# Substitutions in a nanobody against GpW

The target is the GpW protein from Desulfocapsaceae.

Target sequence: MAFTQTDIDNIERALVDVALGKRVTSITIDGDRTDFADGATINQLKSLLALVKSSVAGSSFSPRTIAKHGRRR

Starting nanobody, numbered sequentially along the chain: EVQLQESGGGLVQAGGSLRLSCAASGSTSDILLMGWYRQAPGKQREVVAVIMRTGYARYVDSVKGRFTISRDNAKNTVYLQMNSLKPEDTAVYYCNVELFYEPGGQEWGKGTLVTVSS

Co-folded model of the target and the binder:
Amino acid sequence: MAFTQTDIDNIERALVDVALGKRVTSITIDGDRTDFADGATINQLKSLLALVKSSVAGSSFSPRTIAKHGRRR
Amino acid sequence: EVQLQESGGGLVQAGGSLRLSCAASGSTSDILLMGWYRQAPGKQREVVAVIMRTGYARYVDSVKGRFTISRDNAKNTVYLQMNSLKPEDTAVYYCNVELFYEPGGQEWGKGTLVTVSS
């Protein structure tokens, strides 16, 4: 599994939307939908961004780490 | 830790323009988002515009088409170009940053007053 700069951009755009007061319930990461049950929070998006940025830098990651943030099909 | 300094506020007639600037100093590599907020007397602070490092920006509906947020990443400075100003734009305008690694997450400027006369 490899994340890209596009995945970083998607999370950062969601951060802007949430900062504007918009409700963000899902974003696309690595072609998959990631859902947020009660709308994404700034802290959730910052945590996800940190994980994705480390993976773009060539680090591997476990899917179990992402599942803690409410990922859905 | 980040410090923010706003400038460019003042008194202007309706229909006029102002450009606000906010320079960030300190641990500026941690800045994730920059934005402008405003607070009119007796009202709650409201978001005006937010911009990320790549230039992606969003605006509250009441200022779309009149205000433009931009940033100079080399100077860690965010700008708000305010055109076609209306008396309802009168407020103290605050610069804000969202920090990536900093606990608590945000820093605020002291504000700059914009007064729009009819």
């Amino acid at each position: 599994m490899a994340f890209t700069q596009t995945d970083i951009d998607n999370i950062e755009r969601a951060l802007v939307d949430v900062a504007l007061g918009k409700r963000v319930t899902s974003i696309t990461i690595d072609g998959d939908r990631t859902d947020f049950a009660d709308g994404a929070t700034i802290n959730q998006l910052k945590s996800l961004l940190a994980l994705v940025k480390s993976s773009v830098a060539g680090s591997s990651f476990s899917p179990r780490t992402i599942a803690k943030h409410g990922r859905r099909r | 830790e980040v410090q923010l300094q706003e400038s460019g506020g003042g008194l202007v007639q309706a229909g006029g323009s102002l450009r606000l600037s906010c320079a960030a100093s300190g641990s500026t590599s941690d800045i994730l988002l920059m934005g402008w907020y405003r607070q009119a007397p007796g009202k709650q602070r409201e978001v005006v515009a937010v911009i990320m490092r790549t230039g992606y920006a969003r605006y509250v509906d009441s200022v779309k088409g009149r205000f433009t947020i931009s940033r100079d990443n080399a100077k860690n400075t965010v700008y708000l170009q305010m055109n076609s100003l209306k008396p309802e734009d009168t407020a103290v305008y605050y610069c804000n940053v969202e920090l990536f690694y900093e606990p608590g997450g945000q820093e605020w400027g002291k504000g700059t007053l914009v007064t729009v006369s009819s």

Every structure and effect here is computed, and none rests on a binding measurement.

## Y56→W/R58→W/F100→M

Up, down or flat: binding after Y56→W/R58→W/F100→M?

Prediction: Down, sharply.

In the starting design, our baseline, CDR2 residue Y56 lies against target R13 and V16, while R58 touches V16, L20 and K22 and pairs with D17. In CDR3, F100 covers target K46, L49, A50 and K53. The mutant has no reliable pose, so the damage cannot be apportioned.

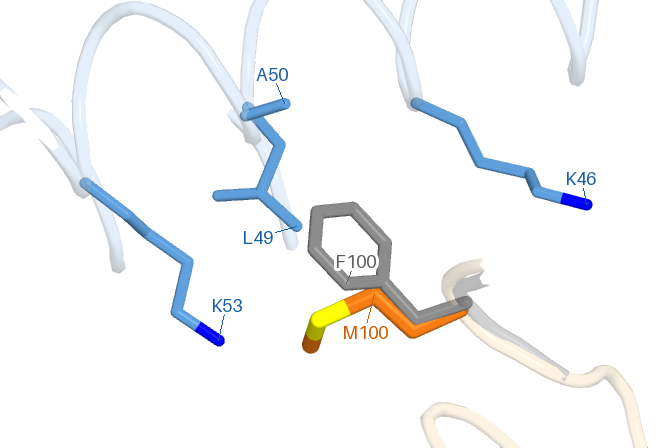
F100→M near target K46, L49, A50 and K53, with the old side chain gray, the new one orange and the target blue. Only one of the repeated predictions is pictured each time, with dashes for its possible hydrogen bonds; the discussion ignores those that don't recur across predictions.

## L32→E/M52→W/F100→E

In what direction, if any, would L32→E/M52→W/F100→E move binding?

Prediction: Steeply downward.

CDR1's L32 rests on target L15 and L49, and CDR2's M52 on E12, R13 and V16. No convincing complex forms. Charges at 32 and 100 probably suit the leucine surface poorly, and tryptophan may crowd position 52.

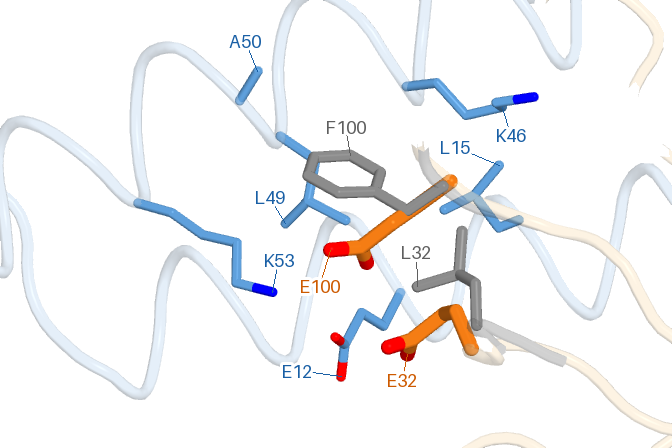
F100→E and L32→E near target L15, K46, L49 and K53.

## R58→L/L99→V/G105→R

Would R58→L/L99→V/G105→R bind more weakly than the baseline, or more strongly?

Prediction: Much more weakly, most likely.

Leucine cannot reproduce R58's salt bridge to target D17. The other substitutions sit by target K46, which hydrogen-bonds to L99's backbone and grazes G105. An arginine there might be repelled, but no dependable pose is available to check.

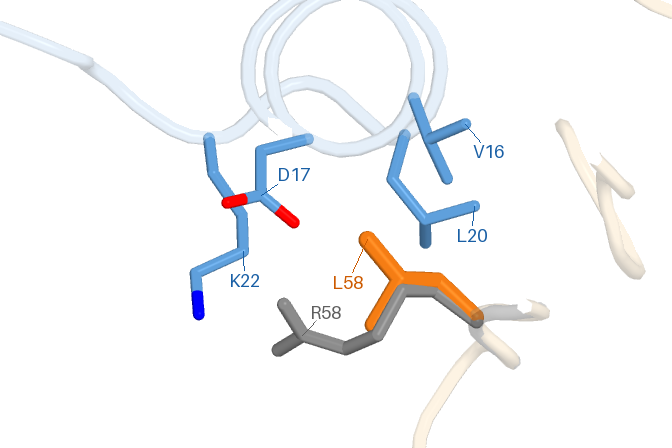
R58→L near target V16, D17, L20 and K22.

## R58→W

Is binding increased, decreased or unchanged by R58→W?

Prediction: Greatly decreased.

This substitution alone leaves the nanobody without a credible pose. A rigid, bulky ring presumably fits badly where flexible arginine lies across target V16 and L20 and reaches D17.

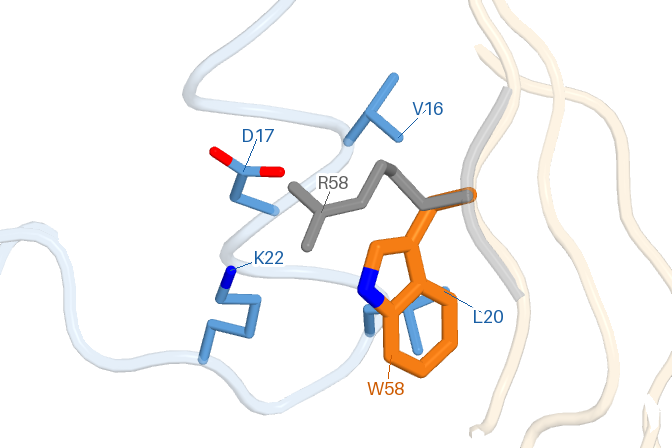
R58→W near target V16, D17, L20 and K22.

## L32→R/R58→W/Y59→R

Is binding diminished by L32→R/R58→W/Y59→R?

Prediction: Yes, severely.

Charges replace L32, on the target's leucines, and Y59, which only brushes target L20. Again the complex cannot be placed reliably. R58→W does that by itself, so we learn little about either arginine.

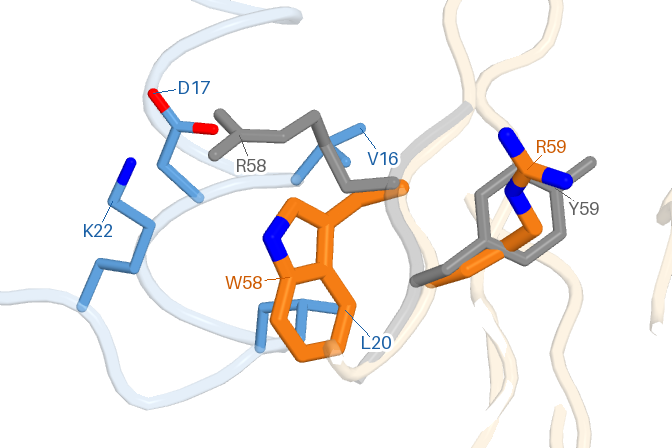
R58→W and Y59→R near target V16, D17, L20 and K22.

## P103→L

Does P103→L send binding up or down, or leave it flat?

Prediction: About flat.

P103 in CDR3 has no lasting contact. Leucine reaches target N43, but a nonpolar touch on a peripheral polar residue apparently adds little. The baseline stays.

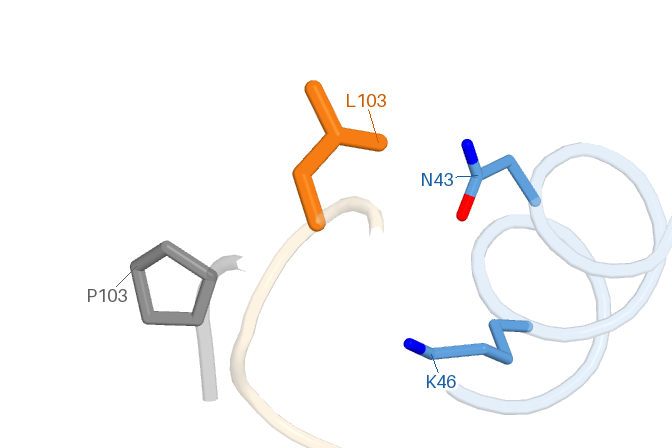
P103→L near target N43 and K46.

## V50→I/T54→R/R58→Q

Which way, if any, would V50→I/T54→R/R58→Q move binding?

Prediction: Upward.

In CDR2, I50 keeps valine's contacts with target V16, A19 and L20. Position 54, previously unengaged, gains a salt bridge to target D9. Q58 still lies on V16 and L20, and hydrogen-bonds to K22, where arginine placed like charges together.

The bridge to target D17 is lost, but binder Y56 now hydrogen-bonds there, so a positive charge at 58 appears dispensable. No one substitution can claim the gain, and all three enter the baseline.

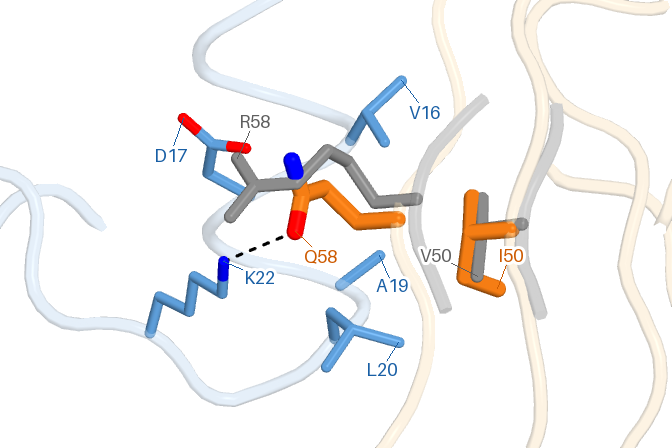
R58→Q and V50→I near target V16, D17, A19, L20 and K22.

## M52→N

Would the M52→N mutant be a weaker or a stronger binder?

Prediction: Stronger, most likely.

Methionine lies against target E12, R13 and V16. The shorter asparagine keeps V16 and hydrogen-bonds to the backbone of E12. Binder R53 also gains a salt bridge to E12, despite approaching the target's K53. These polar links plausibly outweigh the lost packing, and N52 joins the baseline.

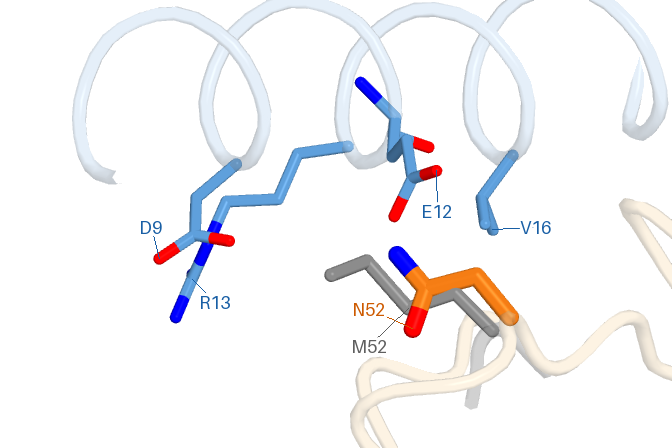
M52→N near target D9, E12, R13 and V16.

## L32→F/L33→Q/F100→W

How would you classify binding after L32→F/L33→Q/F100→W: increased, decreased or unchanged?

Prediction: Decreased, by a wide margin.

F32 loses target L49, and W100 loses A50. Q33 keeps leucine's contacts with target L15 and V16 and adds a hydrogen bond to L15's backbone. Elsewhere, binder N52 loses its hydrogen bond and E98 its packing on target I42 and K46. The larger rings may unseat the interface.

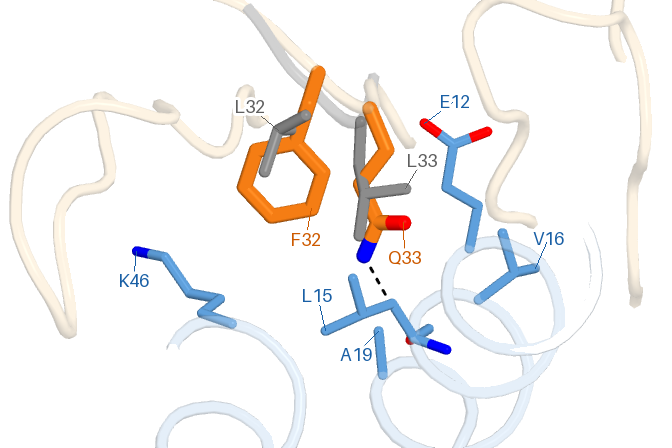
L33→Q and L32→F near target L15, V16, A19 and K46.

## L33→G/F100→Y/P103→E

Does L33→G/F100→Y/P103→E diminish binding?

Prediction: Yes, greatly.

Glycine gives up L33's hold on target L15 and V16. Y100 keeps target L49 and trades A50 for K53, while E103 makes no stable contact. N52's hydrogen bond and E98's contact with target I42 also disappear. Lost hydrophobic cover is a likely contributor.

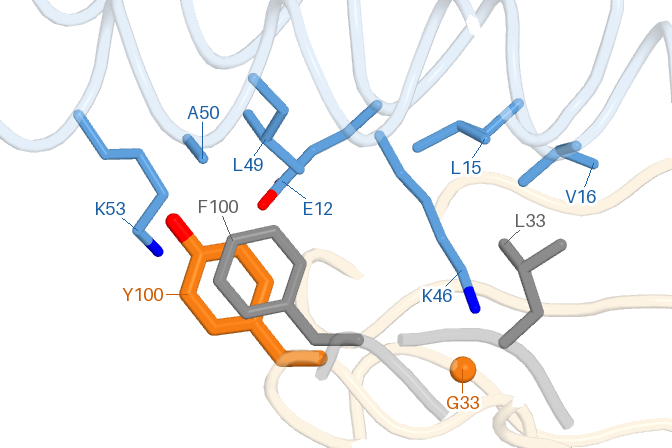
F100→Y and L33→G near target L15, V16, L49, A50 and K53.

## L32→Y/F100→V/G105→A

Binding after L32→Y/F100→V/G105→A: up, down or flat?

Prediction: Far down.

Y32 keeps target L49 and reaches K53, but leaves L15 and K46. V100 abandons L49 and A50 and merely skims K46, as position 105 does before and after. Valine is probably too short to replace the ring, though its effect is not isolated.

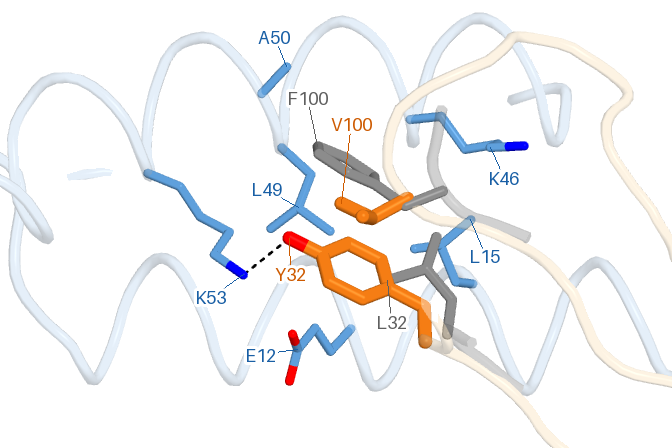
L32→Y and F100→V near target L15, K46, L49 and A50.

## G104→K

In what direction, if any, does G104→K shift binding?

Prediction: No real direction; it stays put.

G104 in CDR3 only grazes target N43 and K46, and lysine makes no persistent contact. Little seems at stake here, and the baseline keeps glycine.

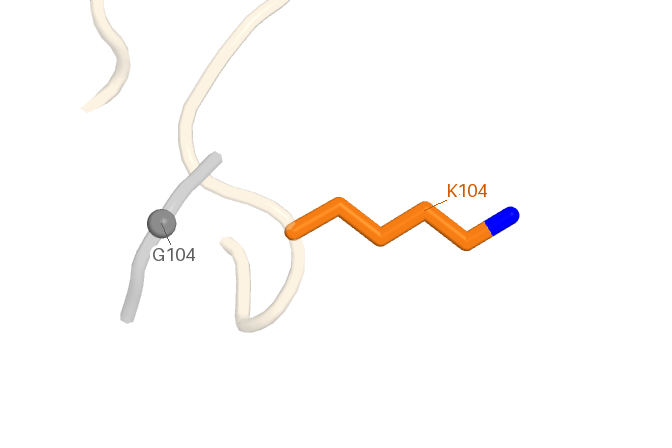
G104→K, with no target residue near enough to draw.

## N52→D

Would N52→D bind more weakly or more strongly than the baseline?

Prediction: More weakly, most likely.

Aspartate has nearly the same shape and still touches target V16, but it cannot donate the hydrogen bond to E12's backbone and brings a negative charge near that glutamate. Both probably matter, and binder R54's added packing on target D9 does not compensate.

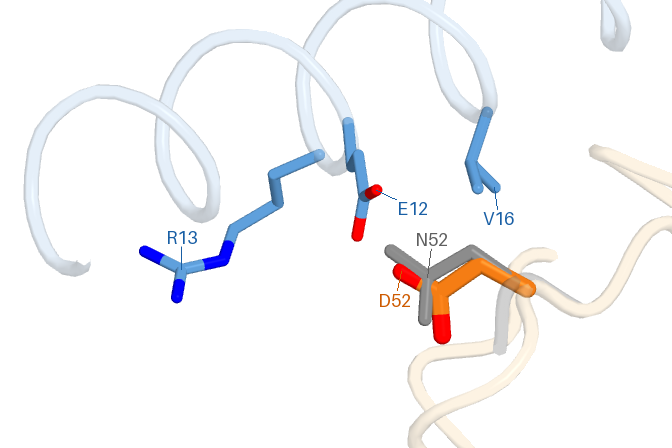
N52→D near target E12, R13 and V16.

## I50→V/N52→M/Q58→N

Increased, decreased or unchanged: what is binding after I50→V/N52→M/Q58→N?

Prediction: Decreased.

V50 keeps the same partners. N58 hydrogen-bonds to target D17 instead of K22 and loses V16. With methionine back at 52, both polar links to target E12 vanish, and binder L32 and L33 slip off target L49 and V16, respectively. Undoing the helpful M52→N may explain some of the decline.

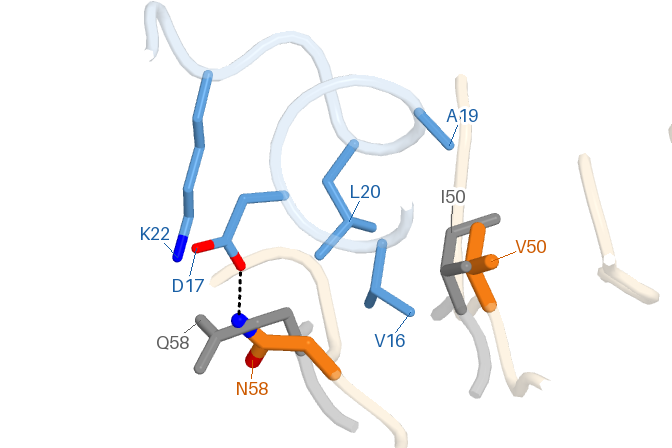
Q58→N and I50→V near target V16, D17, A19, L20 and K22.

## N52→F

Is binding diminished in the N52→F mutant?

Prediction: Yes, drastically.

No trustworthy pose emerges. Phenylalanine cannot supply the hydrogen bond to target E12, but neither does methionine, which still docks. The ring's bulk is therefore the likelier cause of so large a drop.

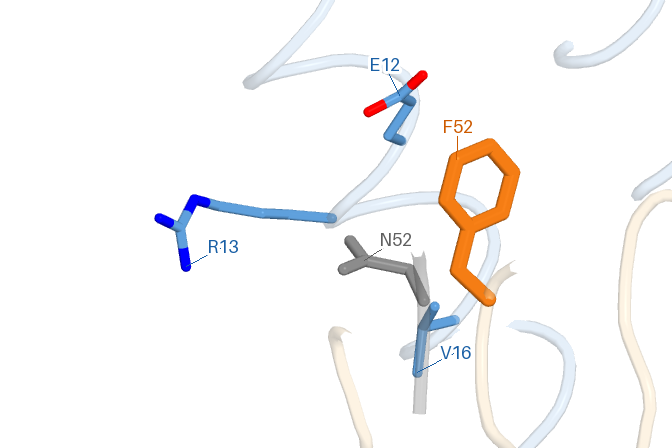
N52→F near target E12, R13 and V16.

## Y56→T

Up, down or flat for binding with Y56→T?

Prediction: Down.

Tyrosine spans target R13 and V16 and hydrogen-bonds to D17, whereas threonine keeps only R13. It has a hydroxyl too, but apparently lacks the reach.

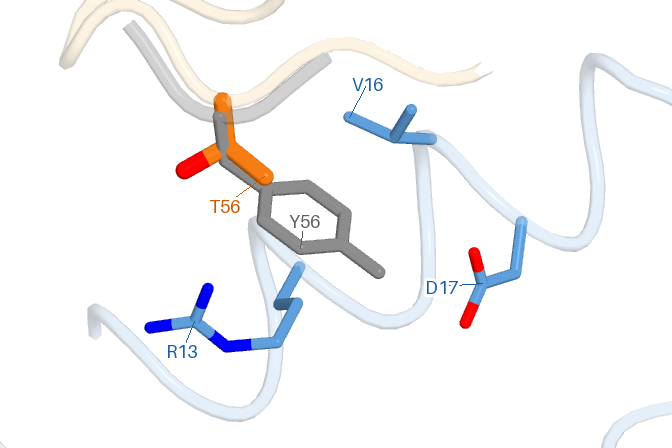
Y56→T near target R13, V16 and D17.

## E102→S/G104→K/Q106→D

Which way, if at all, would E102→S/G104→K/Q106→D move binding?

Prediction: Upward.

None of the new CDR3 residues holds a steady contact, and position 102 loses a backbone hydrogen bond to target K46. Binder F100 gains target K53, perhaps because the loop settles differently, but the contacts do not really explain the improvement. G104→K alone makes little difference, which points to the other two or to the combination. All three are kept.

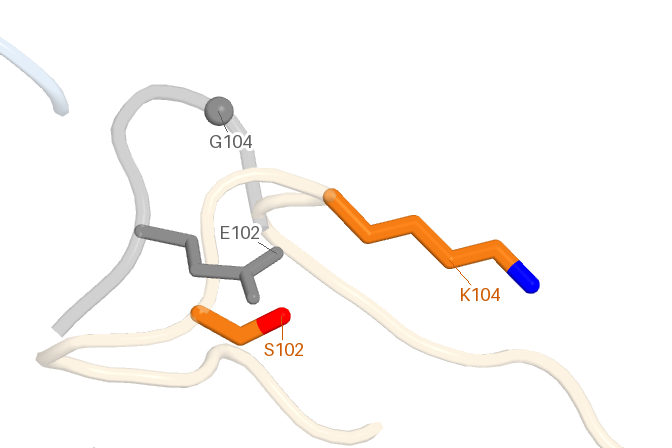
G104→K and E102→S, with no target residue near enough to draw.

## What the target wants

The best design carries V50→I/M52→N/T54→R/R58→Q/E102→S/G104→K/Q106→D. It has a confidently modelled interface and is predicted to bind far better than the start.

Final sequence: EVQLQESGGGLVQAGGSLRLSCAASGSTSDILLMGWYRQAPGKQREVVAIINRRGYAQYVDSVKGRFTISRDNAKNTVYLQMNSLKPEDTAVYYCNVELFYSPKGDEWGKGTLVTVSS

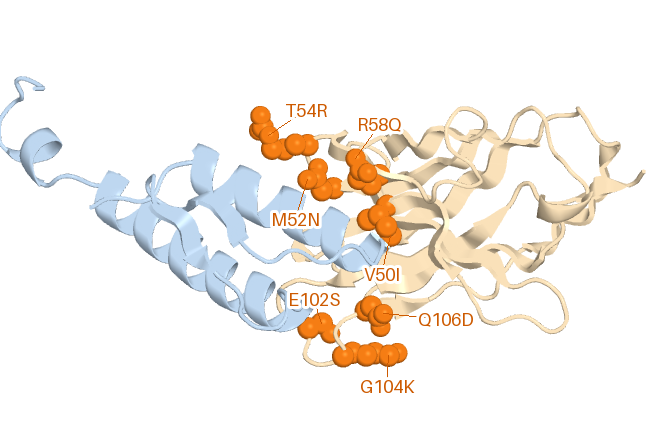
The final complex, with the target pale blue, the binder pale orange and the side chains that differ from the start as orange spheres.

The predictions favor hydrophobic cover on two helical surfaces. Binder L33, I50 and framework V47 cover target L15, V16, A19 and L20. Binder L32 and F100 meet target L49, with the ring extending to A50 and K53. Every mutant altering 32, 33 or 100 fares much worse, though always with several substitutions at once.

Around this core, the models favor matched polar partners: a small neutral donor at 52 for the backbone of target E12, arginines at 53 and 54 for E12 and D9, a long-reaching tyrosine at 56 for D17, and glutamine at 58 for K22. Target K46 is held by a salt bridge from binder E98 and by the backbone at 99 and 105.

They argue against bulky rings at 52 or 58, a negative charge at 52 and a short side chain at 56. Positions 103 and 104 tolerate the single substitutions tried, but gain nothing evident from them.